Biochemist: The target is archaeal ribonuclease P protein component 2, with this sequence: MILPSSRHKKRYIYFEVISDEKVFKDEVKKGIYDTALRFLGEDGFSKAGIQIVNDNIIRVDSQYKDTMIAVLSLVRRIGEKQIVINTLKTSGSIKKLAKNEVLKKDGKRFSQ

The starting binder is a nanobody: EVQLVESGGGLVQAGGSLRLSCVASGIIVRRSVLAWYRQPPGNERDWVATINREQTQSADSVKGRFTVSRDNAKNTLYLQMNSLEPEDTATYYCWDLRRRIWGQGTLVTVSS

Folding the sequences together gives this model.
């Protein structure tokens, strides 16, 4: 038996939400899950293994990384509020994404 | 069965234009969520654009230069690429979200 767990690698997607209006993190989370369910159906949604692991990082089964990026591109409204979700980076390691997030926030200061 | 066949790639000088085609069979392009991805040599596949019945979305790196469209009568998806840059060099793939099916790709090479 090949080790099935070693074949179900995870990918992490770092994203940002752009809106002219205040949008709460729980609203964004619901909008992402609702959109994913709509486009993937119940079976695809279950297989994608979607988990929002903090405000700006989504974990998925690695085979659904591209699927999830496409889904995020289709999240354009939460209630009456217009939003854009930009995918900034993906990685197999959440630690690498967390490091990139810190470097991005402080990059201008360090680059001087 | 479902097939996506990309064409229109080639060698083009920087600043030039190309139009890629993706001929679909086994799905109805007008009713599908379709996307363009690209894979630069030696790199991971990157999202370029998504289209569904109601909207199109494009990556920031190609906004204003690339346009996604479709011809429902020919069941074909297009990617019009203008103002091409050497960093646009990649194999471009058509992709169907629901079935998670890729075409075989078409190579675009942009020379400086």
């Amino acid at each position: 038996m090949i080790l099935p767990s070693s074949r179900h690698k995870k990918r992490y997607i770092y994203f940002e939400v752009i809106s002219d209006e205040k949008v709460f993190k729980d609203e964004v989370k619901k909008g992402i899950y609702d959109t994913a369910l709509r486009f993937l159906g119940e079976d695809g949604f279950s297989k994608a293994g979607i988990q929002i692991v903090n405000d700006n990082i989504i974990r998925v089964d690695s085979q659904y990384k591209d699927t999830m990026i496409a889904v995020l591109s289709l999240v354009r409204r939460i209630g009456e509020k217009q939003i854009v979700i930009n995918t900034l980076k993906t990685s197999g390691s959440i630690k690498k994404l967390a490091k990139n997030e810190v470097l991005k926030k402080d990059g201008k200061r360090f680059s001087q | 069965e479902v097939q996506l066949v990309e064409s229109g790639g080639g060698l083009v000088q920087a600043g030039g234009s190309l139009r890629l085609s993706c001929v679909a069979s086994g799905i109805i392009v007008r009713r599908s969520v379709l996307a363009w991805y690209r894979q630069p040599p030696g790199n991971e596949r990157d999202w370029v654009a998504t289209i569904n019945r109601e909207q199109t979305q494009s990556a920031d790196s190609v906004k204003g230069r690339f346009t996604v469209s479709r011809d429902n009568a020919k069941n074909t998806l297009y990617l019009q690429m203008n103002s091409l840059e050497p960093e646009d060099t990649a194999t471009y793939y058509c992709w169907d979200l629901r079935r998670r099916i890729w075409g075989q790709g078409t190579l675009v090479t942009v020379s400086s």

Structural biologist: Every structure, gain, loss and tie here is computed rather than measured.

Biochemist: Numbering sequentially along each chain, the first change is S58Y, in the binder's CDR2. What does the serine touch?

Structural biologist: It has no lasting contact with the target. The design outperforms the starting nanobody in silico and becomes the template for further changes. Tyr58 has no steady partner either, so the contacts don't explain the gain.

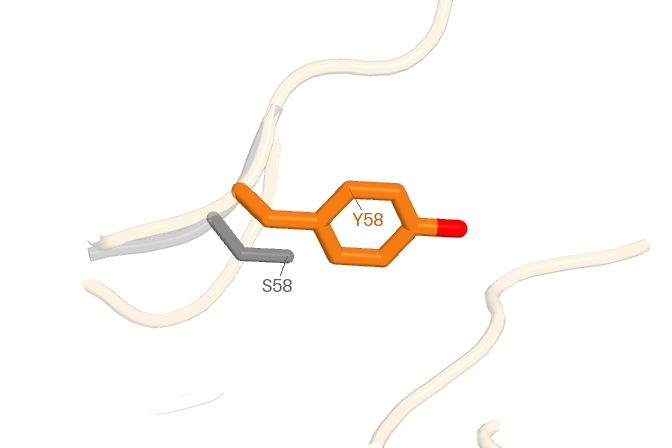
S58Y, with no target residue near enough to draw; close-ups show old side chains in gray, new ones in orange and target residues in blue. Each close-up shows one of several predicted models, with close polar atoms joined by dashes; the text counts only contacts that most of the models share.

Biochemist: What about Q57L, next door?

Structural biologist: The binder's Gln57 rests against the target's Ser73 and Arg76, where a helix gives way to a loop. The change is predicted to be harmful. Leucine reaches the same residues, but the binder's Gln55 loses touch with the target's Leu74. A purely hydrocarbon side chain may suit these polar neighbors poorly.

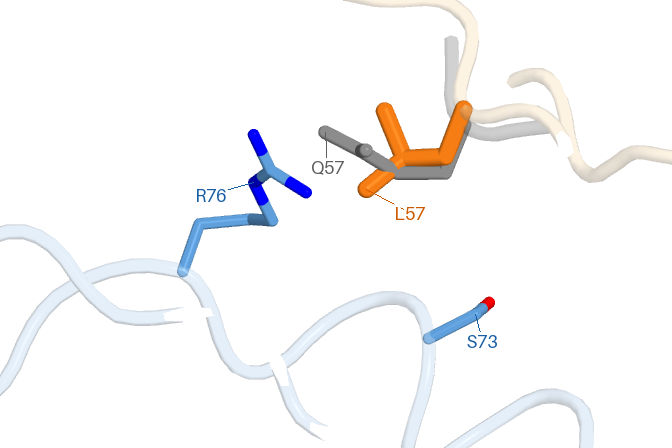
Q57L beside the target's Ser73 and Arg76.

Biochemist: And Q57E+R100Y?

Structural biologist: Gln57 lies along Ser73 and Arg76, while Arg100, in the binder's CDR3, hydrogen-bonds to the backbone of the target's Gln63 and leans on its Tyr64. This design underperforms the template in silico. Glu57 adds a salt bridge to Arg76, and Tyr100 touches the target's Tyr64 and Thr67 but lacks the bond to Gln63. Either change could be responsible, and the salt bridge is not enough to carry the pair.

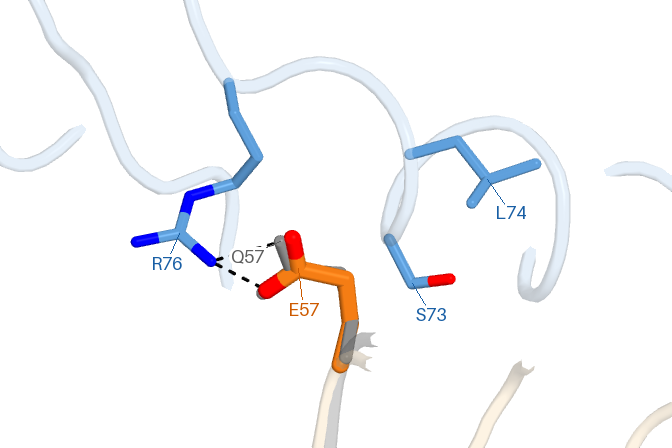
Q57E with the target's Ser73, Leu74 and Arg76.

Biochemist: What does Q57R do?

Structural biologist: It replaces the same glutamine, beside Ser73 and Arg76. The modelled interaction gets stronger, and this is the new template. Arg57 hydrogen-bonds to the target backbone at Ser73 and Val75, and contacts Ser73 and the strand residue Val84. Helix ends often leave carbonyls exposed, so a long hydrogen-bond donor plausibly fits here, even with the target's positive Arg76 nearby.

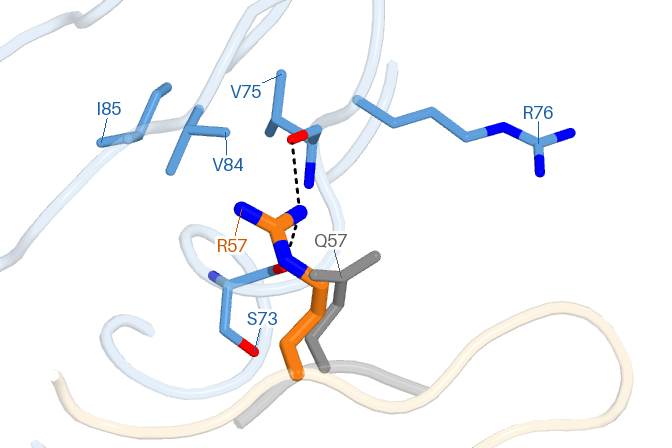
Q57R among the target's Ser73, Val75, Arg76, Val84 and Ile85.

Biochemist: How does N52L+R57Q compare with that?

Structural biologist: Asn52, in the binder's CDR2, only grazes the target's Phe39 and Leu74, and Arg57 holds the backbone bonds just described. The design is far inferior by the score. Leu52 settles against Phe39 and Leu74, Gln57 keeps only the Ser73 contact, and the binder's Gln55 loses a hydrogen bond to the Leu74 backbone. Undoing the arginine probably costs something, and the size of the drop suggests that leucine adds to it.

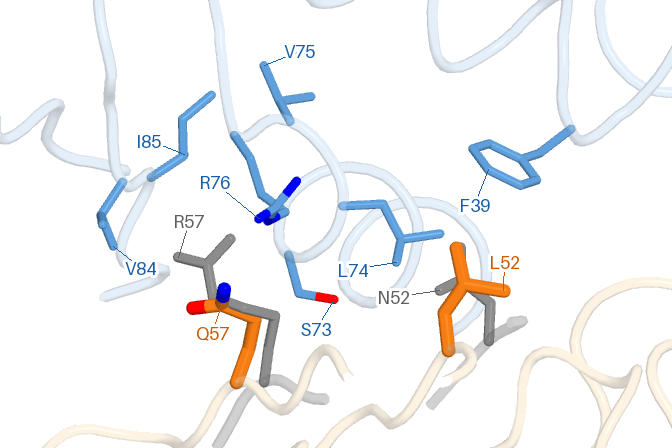
N52L+R57Q near the target's Phe39, Ser73, Leu74, Val75 and Val84.

Biochemist: Suppose the change is R57Y.

Structural biologist: That removes the arginine reaching Ser73, Val75 and Val84, and it is predicted to destabilize the complex greatly. Tyr57 lies against Leu74 and Arg76 instead, without the backbone bonds. Gln55 also loses its bond to Leu74, although Arg100 gains one to Tyr64. A rigid ring seems unable to follow the arginine's path.

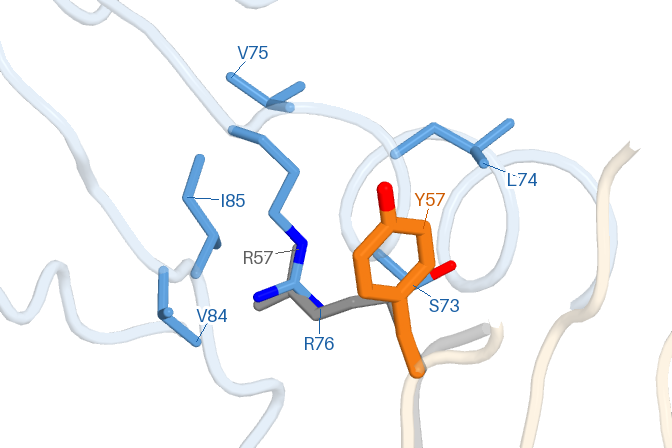
R57Y with the target's Ser73, Leu74, Val75, Arg76 and Val84.

Biochemist: Where does T50L act?

Structural biologist: In CDR2, where the binder's Thr50 hydrogen-bonds to the target's Ser73 and touches Leu74. The modelled interaction gets weaker. Leu50 contacts the target's Ala70 and Leu74 but has no hydroxyl to offer Ser73. Again Gln55 loses its backbone bond while Arg100 gains a bond to Tyr64. This spot against the helix likely prefers something small and polar.

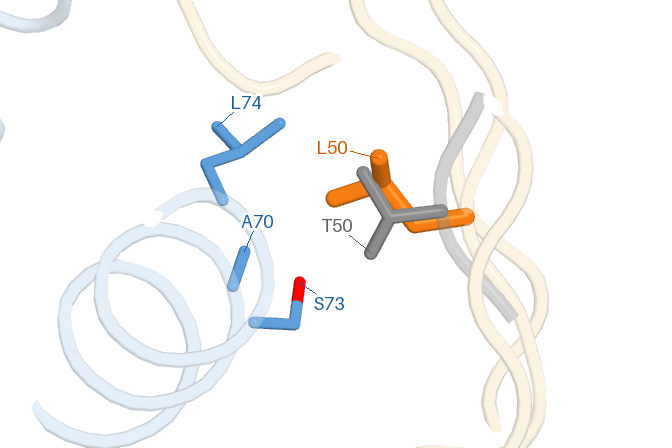
T50L facing the target's Ala70, Ser73 and Leu74.

Biochemist: What happens with N52Y+T56I?

Structural biologist: Asn52 skims Phe39 and Leu74, and the binder's Thr56, also in CDR2, has no stable target contact. Together the changes are predicted to stabilize the complex, so the template takes both. Tyr52 sits against Phe39, Ile56 still has no steady partner, and Val33 in the binder's CDR1 now reaches Leu74. Aromatic packing on Phe39 is a plausible reason, but this design cannot separate the two changes.

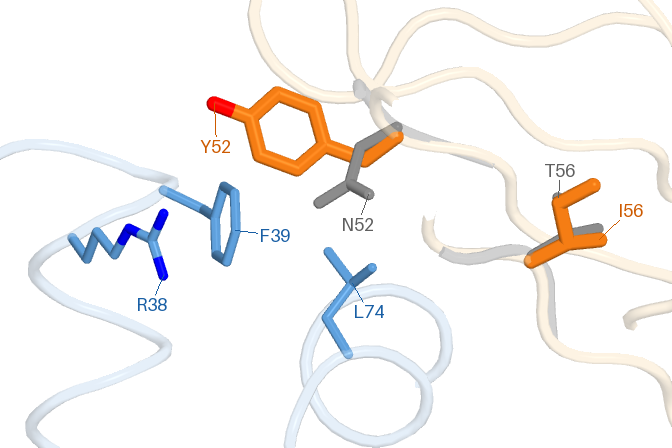
N52Y+T56I, with the target's Arg38, Phe39 and Leu74.

Biochemist: On that template, how does R57Q+R100F fare?

Structural biologist: In this model Arg57 simply contacts Ser73, so its backbone bonds are not a constant feature. Arg100 hydrogen-bonds to Tyr64 and the Gln63 backbone, and lies against Tyr64 and Thr67. The design underperforms badly in silico. Gln57 touches Ser73 and Arg76, while Phe100 keeps the packing without the hydrogen bonds.

Elsewhere, the binder's Arg45 gains polar links to the target's Lys65 and Asp66, as does the binder's Asp60 to the target's Asn86. But Val33 and Gln55 let go of Leu74, and the binder's Trp95 leaves Asp66. The binder may be sitting differently, and I can't blame either change alone.

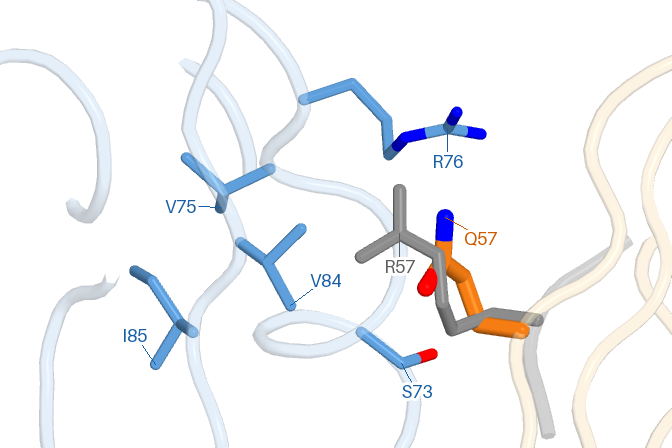
R57Q near the target's Ser73, Val75, Arg76 and Val84.

Biochemist: What about Q55M?

Structural biologist: Gln55, in CDR2, touches Leu74 and hydrogen-bonds to its backbone. The design is inferior by the score, so glutamine stays. Met55 contacts Leu74 and Arg76 but makes no such bond. The side chains are similar in size, which suggests that the amide is what matters.

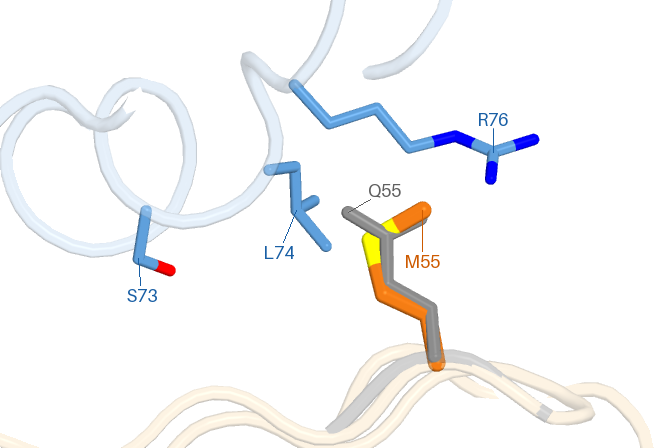
Q55M beside the target's Ser73, Leu74 and Arg76.

Biochemist: And the combination Y52F+Q55M?

Structural biologist: Tyr52 starts against Phe39, and Gln55 bonded to Leu74. The pair is predicted to be very harmful. Phe52 still meets Phe39, and Met55 again touches Leu74 and Arg76 without the bond. Since the drop exceeds that of Q55M alone, the tyrosine hydroxyl may contribute, though the contacts show no partner for it.

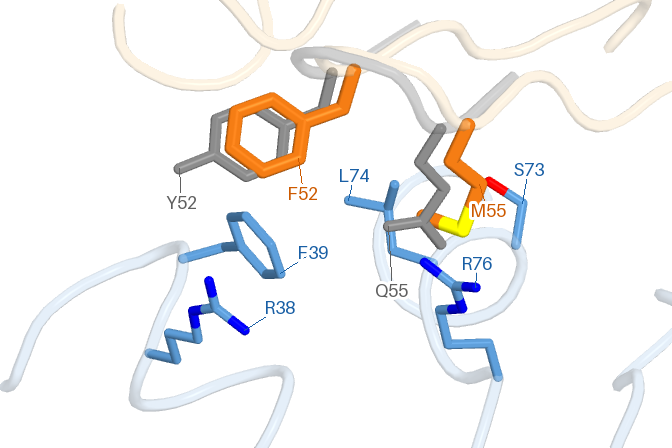
Y52F+Q55M with the target's Arg38, Phe39, Ser73, Leu74 and Arg76.

Biochemist: What if we take Y52N, leaving Ile56 in place?

Structural biologist: That swaps the ring lying on Phe39 for the original residue, and the modelled interaction weakens. Asn52 only brushes Phe39 and Leu74, although Arg57 regains contact with Val84. This isolates a benefit from Tyr52, probably because it covers Phe39 better. The template keeps it.

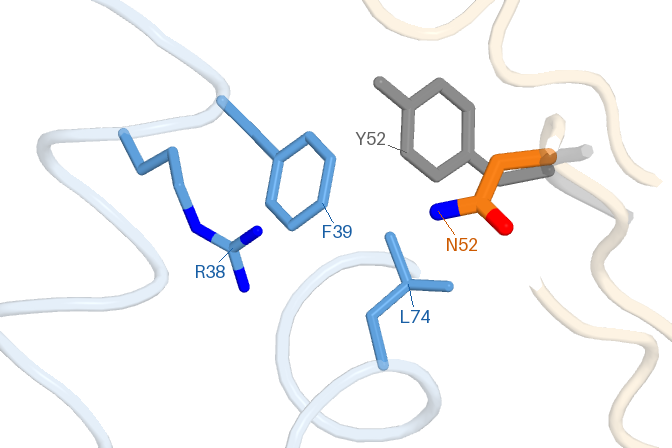
Y52N near the target's Arg38, Phe39 and Leu74.

Biochemist: Over in CDR3, what does R100L do?

Structural biologist: Arg100 has its hydrogen bonds to Gln63 and Tyr64, plus packing against Tyr64 and Thr67. The change is predicted to destabilize the complex. Leu100 preserves the packing and loses the bonds. That loss may contribute, but leucine could also just be an awkward fit beside this polar loop.

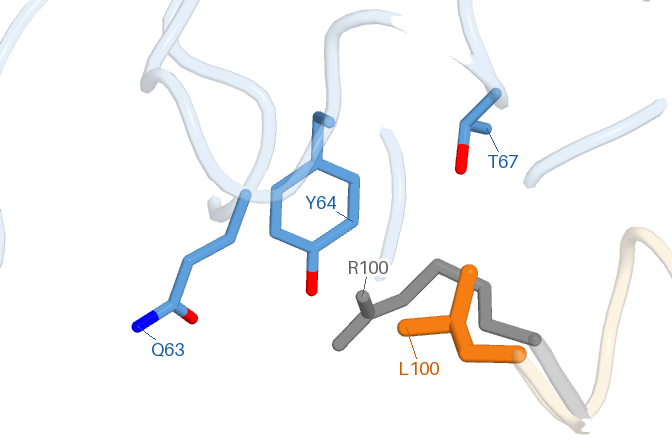
R100L facing the target's Gln63, Tyr64 and Thr67.

Biochemist: How about Y52L?

Structural biologist: Once more we start from the tyrosine against Phe39. The modelled interaction gets much weaker. Leu52 contacts both Phe39 and Leu74, but Gln55 abandons Leu74 and hydrogen-bonds to Arg76. Trp95 loses Asp66, and the Arg45 backbone bonds to Lys65. Gln55 loses its Leu74 bond in both designs with Leu52, so the branched side chain may be crowding that part of the interface.

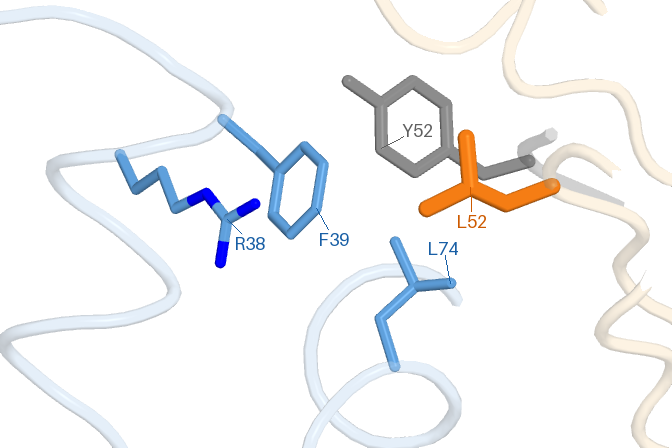
Y52L with the target's Arg38, Phe39 and Leu74.

Biochemist: And R57Q by itself?

Structural biologist: Arg57 touches just Ser73 in the template. With glutamine, the design underperforms in silico. Gln57 contacts Ser73 and Arg76, and Gln55 no longer rests on Leu74. Arginine may help position its neighbors, since the modelled preference persists without its backbone bonds. The drop is smaller than with R57Q+R100F, which suggests that Phe100 carries a cost of its own there.

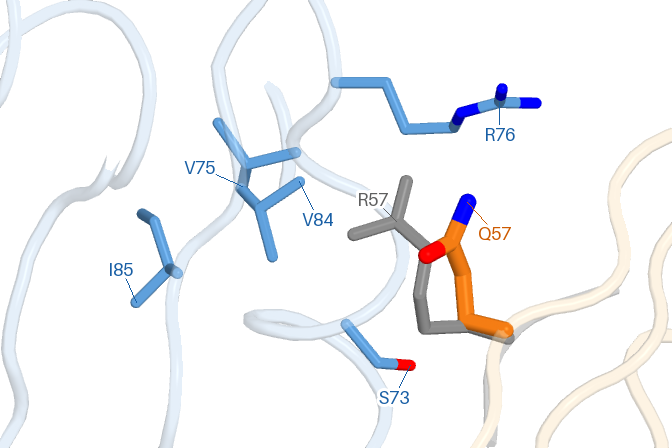
R57Q beside the target's Ser73, Val75, Arg76 and Val84.

Biochemist: What comes of R98K+R100P?

Structural biologist: The binder's Arg98, in CDR3, makes only glancing contact with the target's Phe39 and Leu40, while Arg100 engages Gln63, Tyr64 and Thr67. The pair is predicted to be harmless, about level with the template, which stays as it is. Lys98 just skims Phe39, and Pro100 just skims Thr67. The contacts don't explain the tie. Proline might stiffen the loop or lysine might compensate, but either way Arg100's hydrogen bonds look dispensable in this combination.

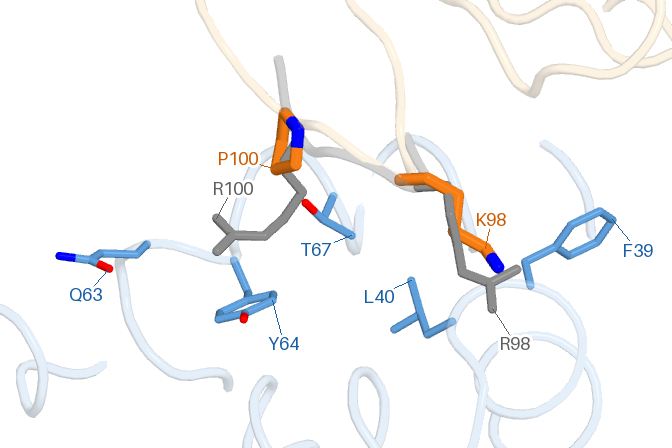
R98K+R100P near the target's Phe39, Leu40, Gln63, Tyr64 and Thr67.

Biochemist: What about R98M?

Structural biologist: Arg98 sits at the fringe of Phe39 and Leu40. The design is inferior by the score. Met98 hardly reaches Phe39, so the contacts say little about why. A charged residue may be more comfortable at this edge than a hydrophobic one.

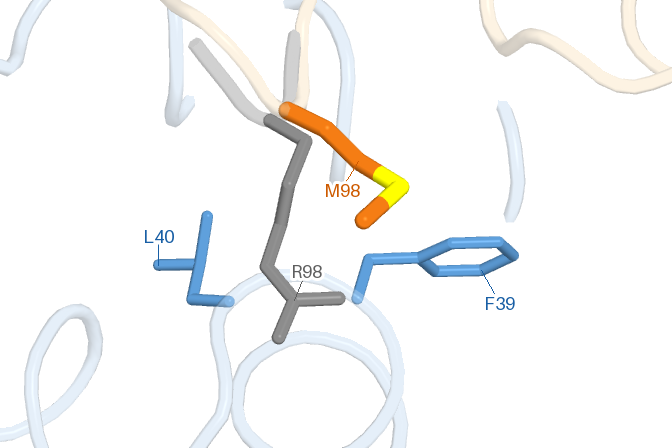
R98M with the target's Phe39 and Leu40.

Biochemist: So which design is best overall?

Structural biologist: The template carrying N52Y+T56I+Q57R+S58Y, all in CDR2. It far outperforms the starting nanobody in silico, and its interface is predicted with confidence. Its sequence is: EVQLVESGGGLVQAGGSLRLSCVASGIIVRRSVLAWYRQPPGNERDWVATIYREQIRYADSVKGRFTVSRDNAKNTLYLQMNSLEPEDTATYYCWDLRRRIWGQGTLVTVSS

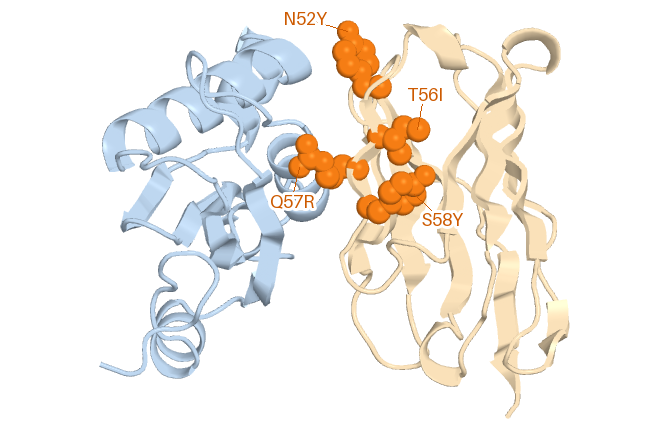
The whole final complex, with the target in pale blue, the binder in pale orange and the changed side chains as orange spheres.

Biochemist: What does this target want from a binder?

Structural biologist: The predictions favor covering its helical surface with hydrophobic and aromatic side chains, supported by well-placed polar groups. The binder's Val33, Tyr52 and Leu97 gather around the target's Phe39. Trp47 covers Ile69 and Ser73, Trp95 spans Asp66, Thr67 and Ala70, and Tyr37 and Trp102 also meet Asp66. The binder's Glu44 forms a salt bridge with the target's Arg11. Of these binder positions, only 52 is varied here, and it favors tyrosine over asparagine, especially over leucine, and probably over phenylalanine.

Around the target's Ser73 and Leu74, the models favor a small hydroxyl at binder position 50, an amide at 55 and arginine at 57. In CDR3 they favor keeping the arginines at 98 and 100, though lysine and proline together are tolerated. Tyr58 helps without a steady contact, while Ile56 has no demonstrated benefit of its own.

What they disfavor is trading those polar side chains for greasy ones, as with leucine at 50, 57 or 100, or methionine at 55 or 98, and putting tyrosine at 57. Extra packing often comes with lost hydrogen bonds or disturbed neighbors, so the Gln55 contact with Leu74 is worth checking after any change in CDR2.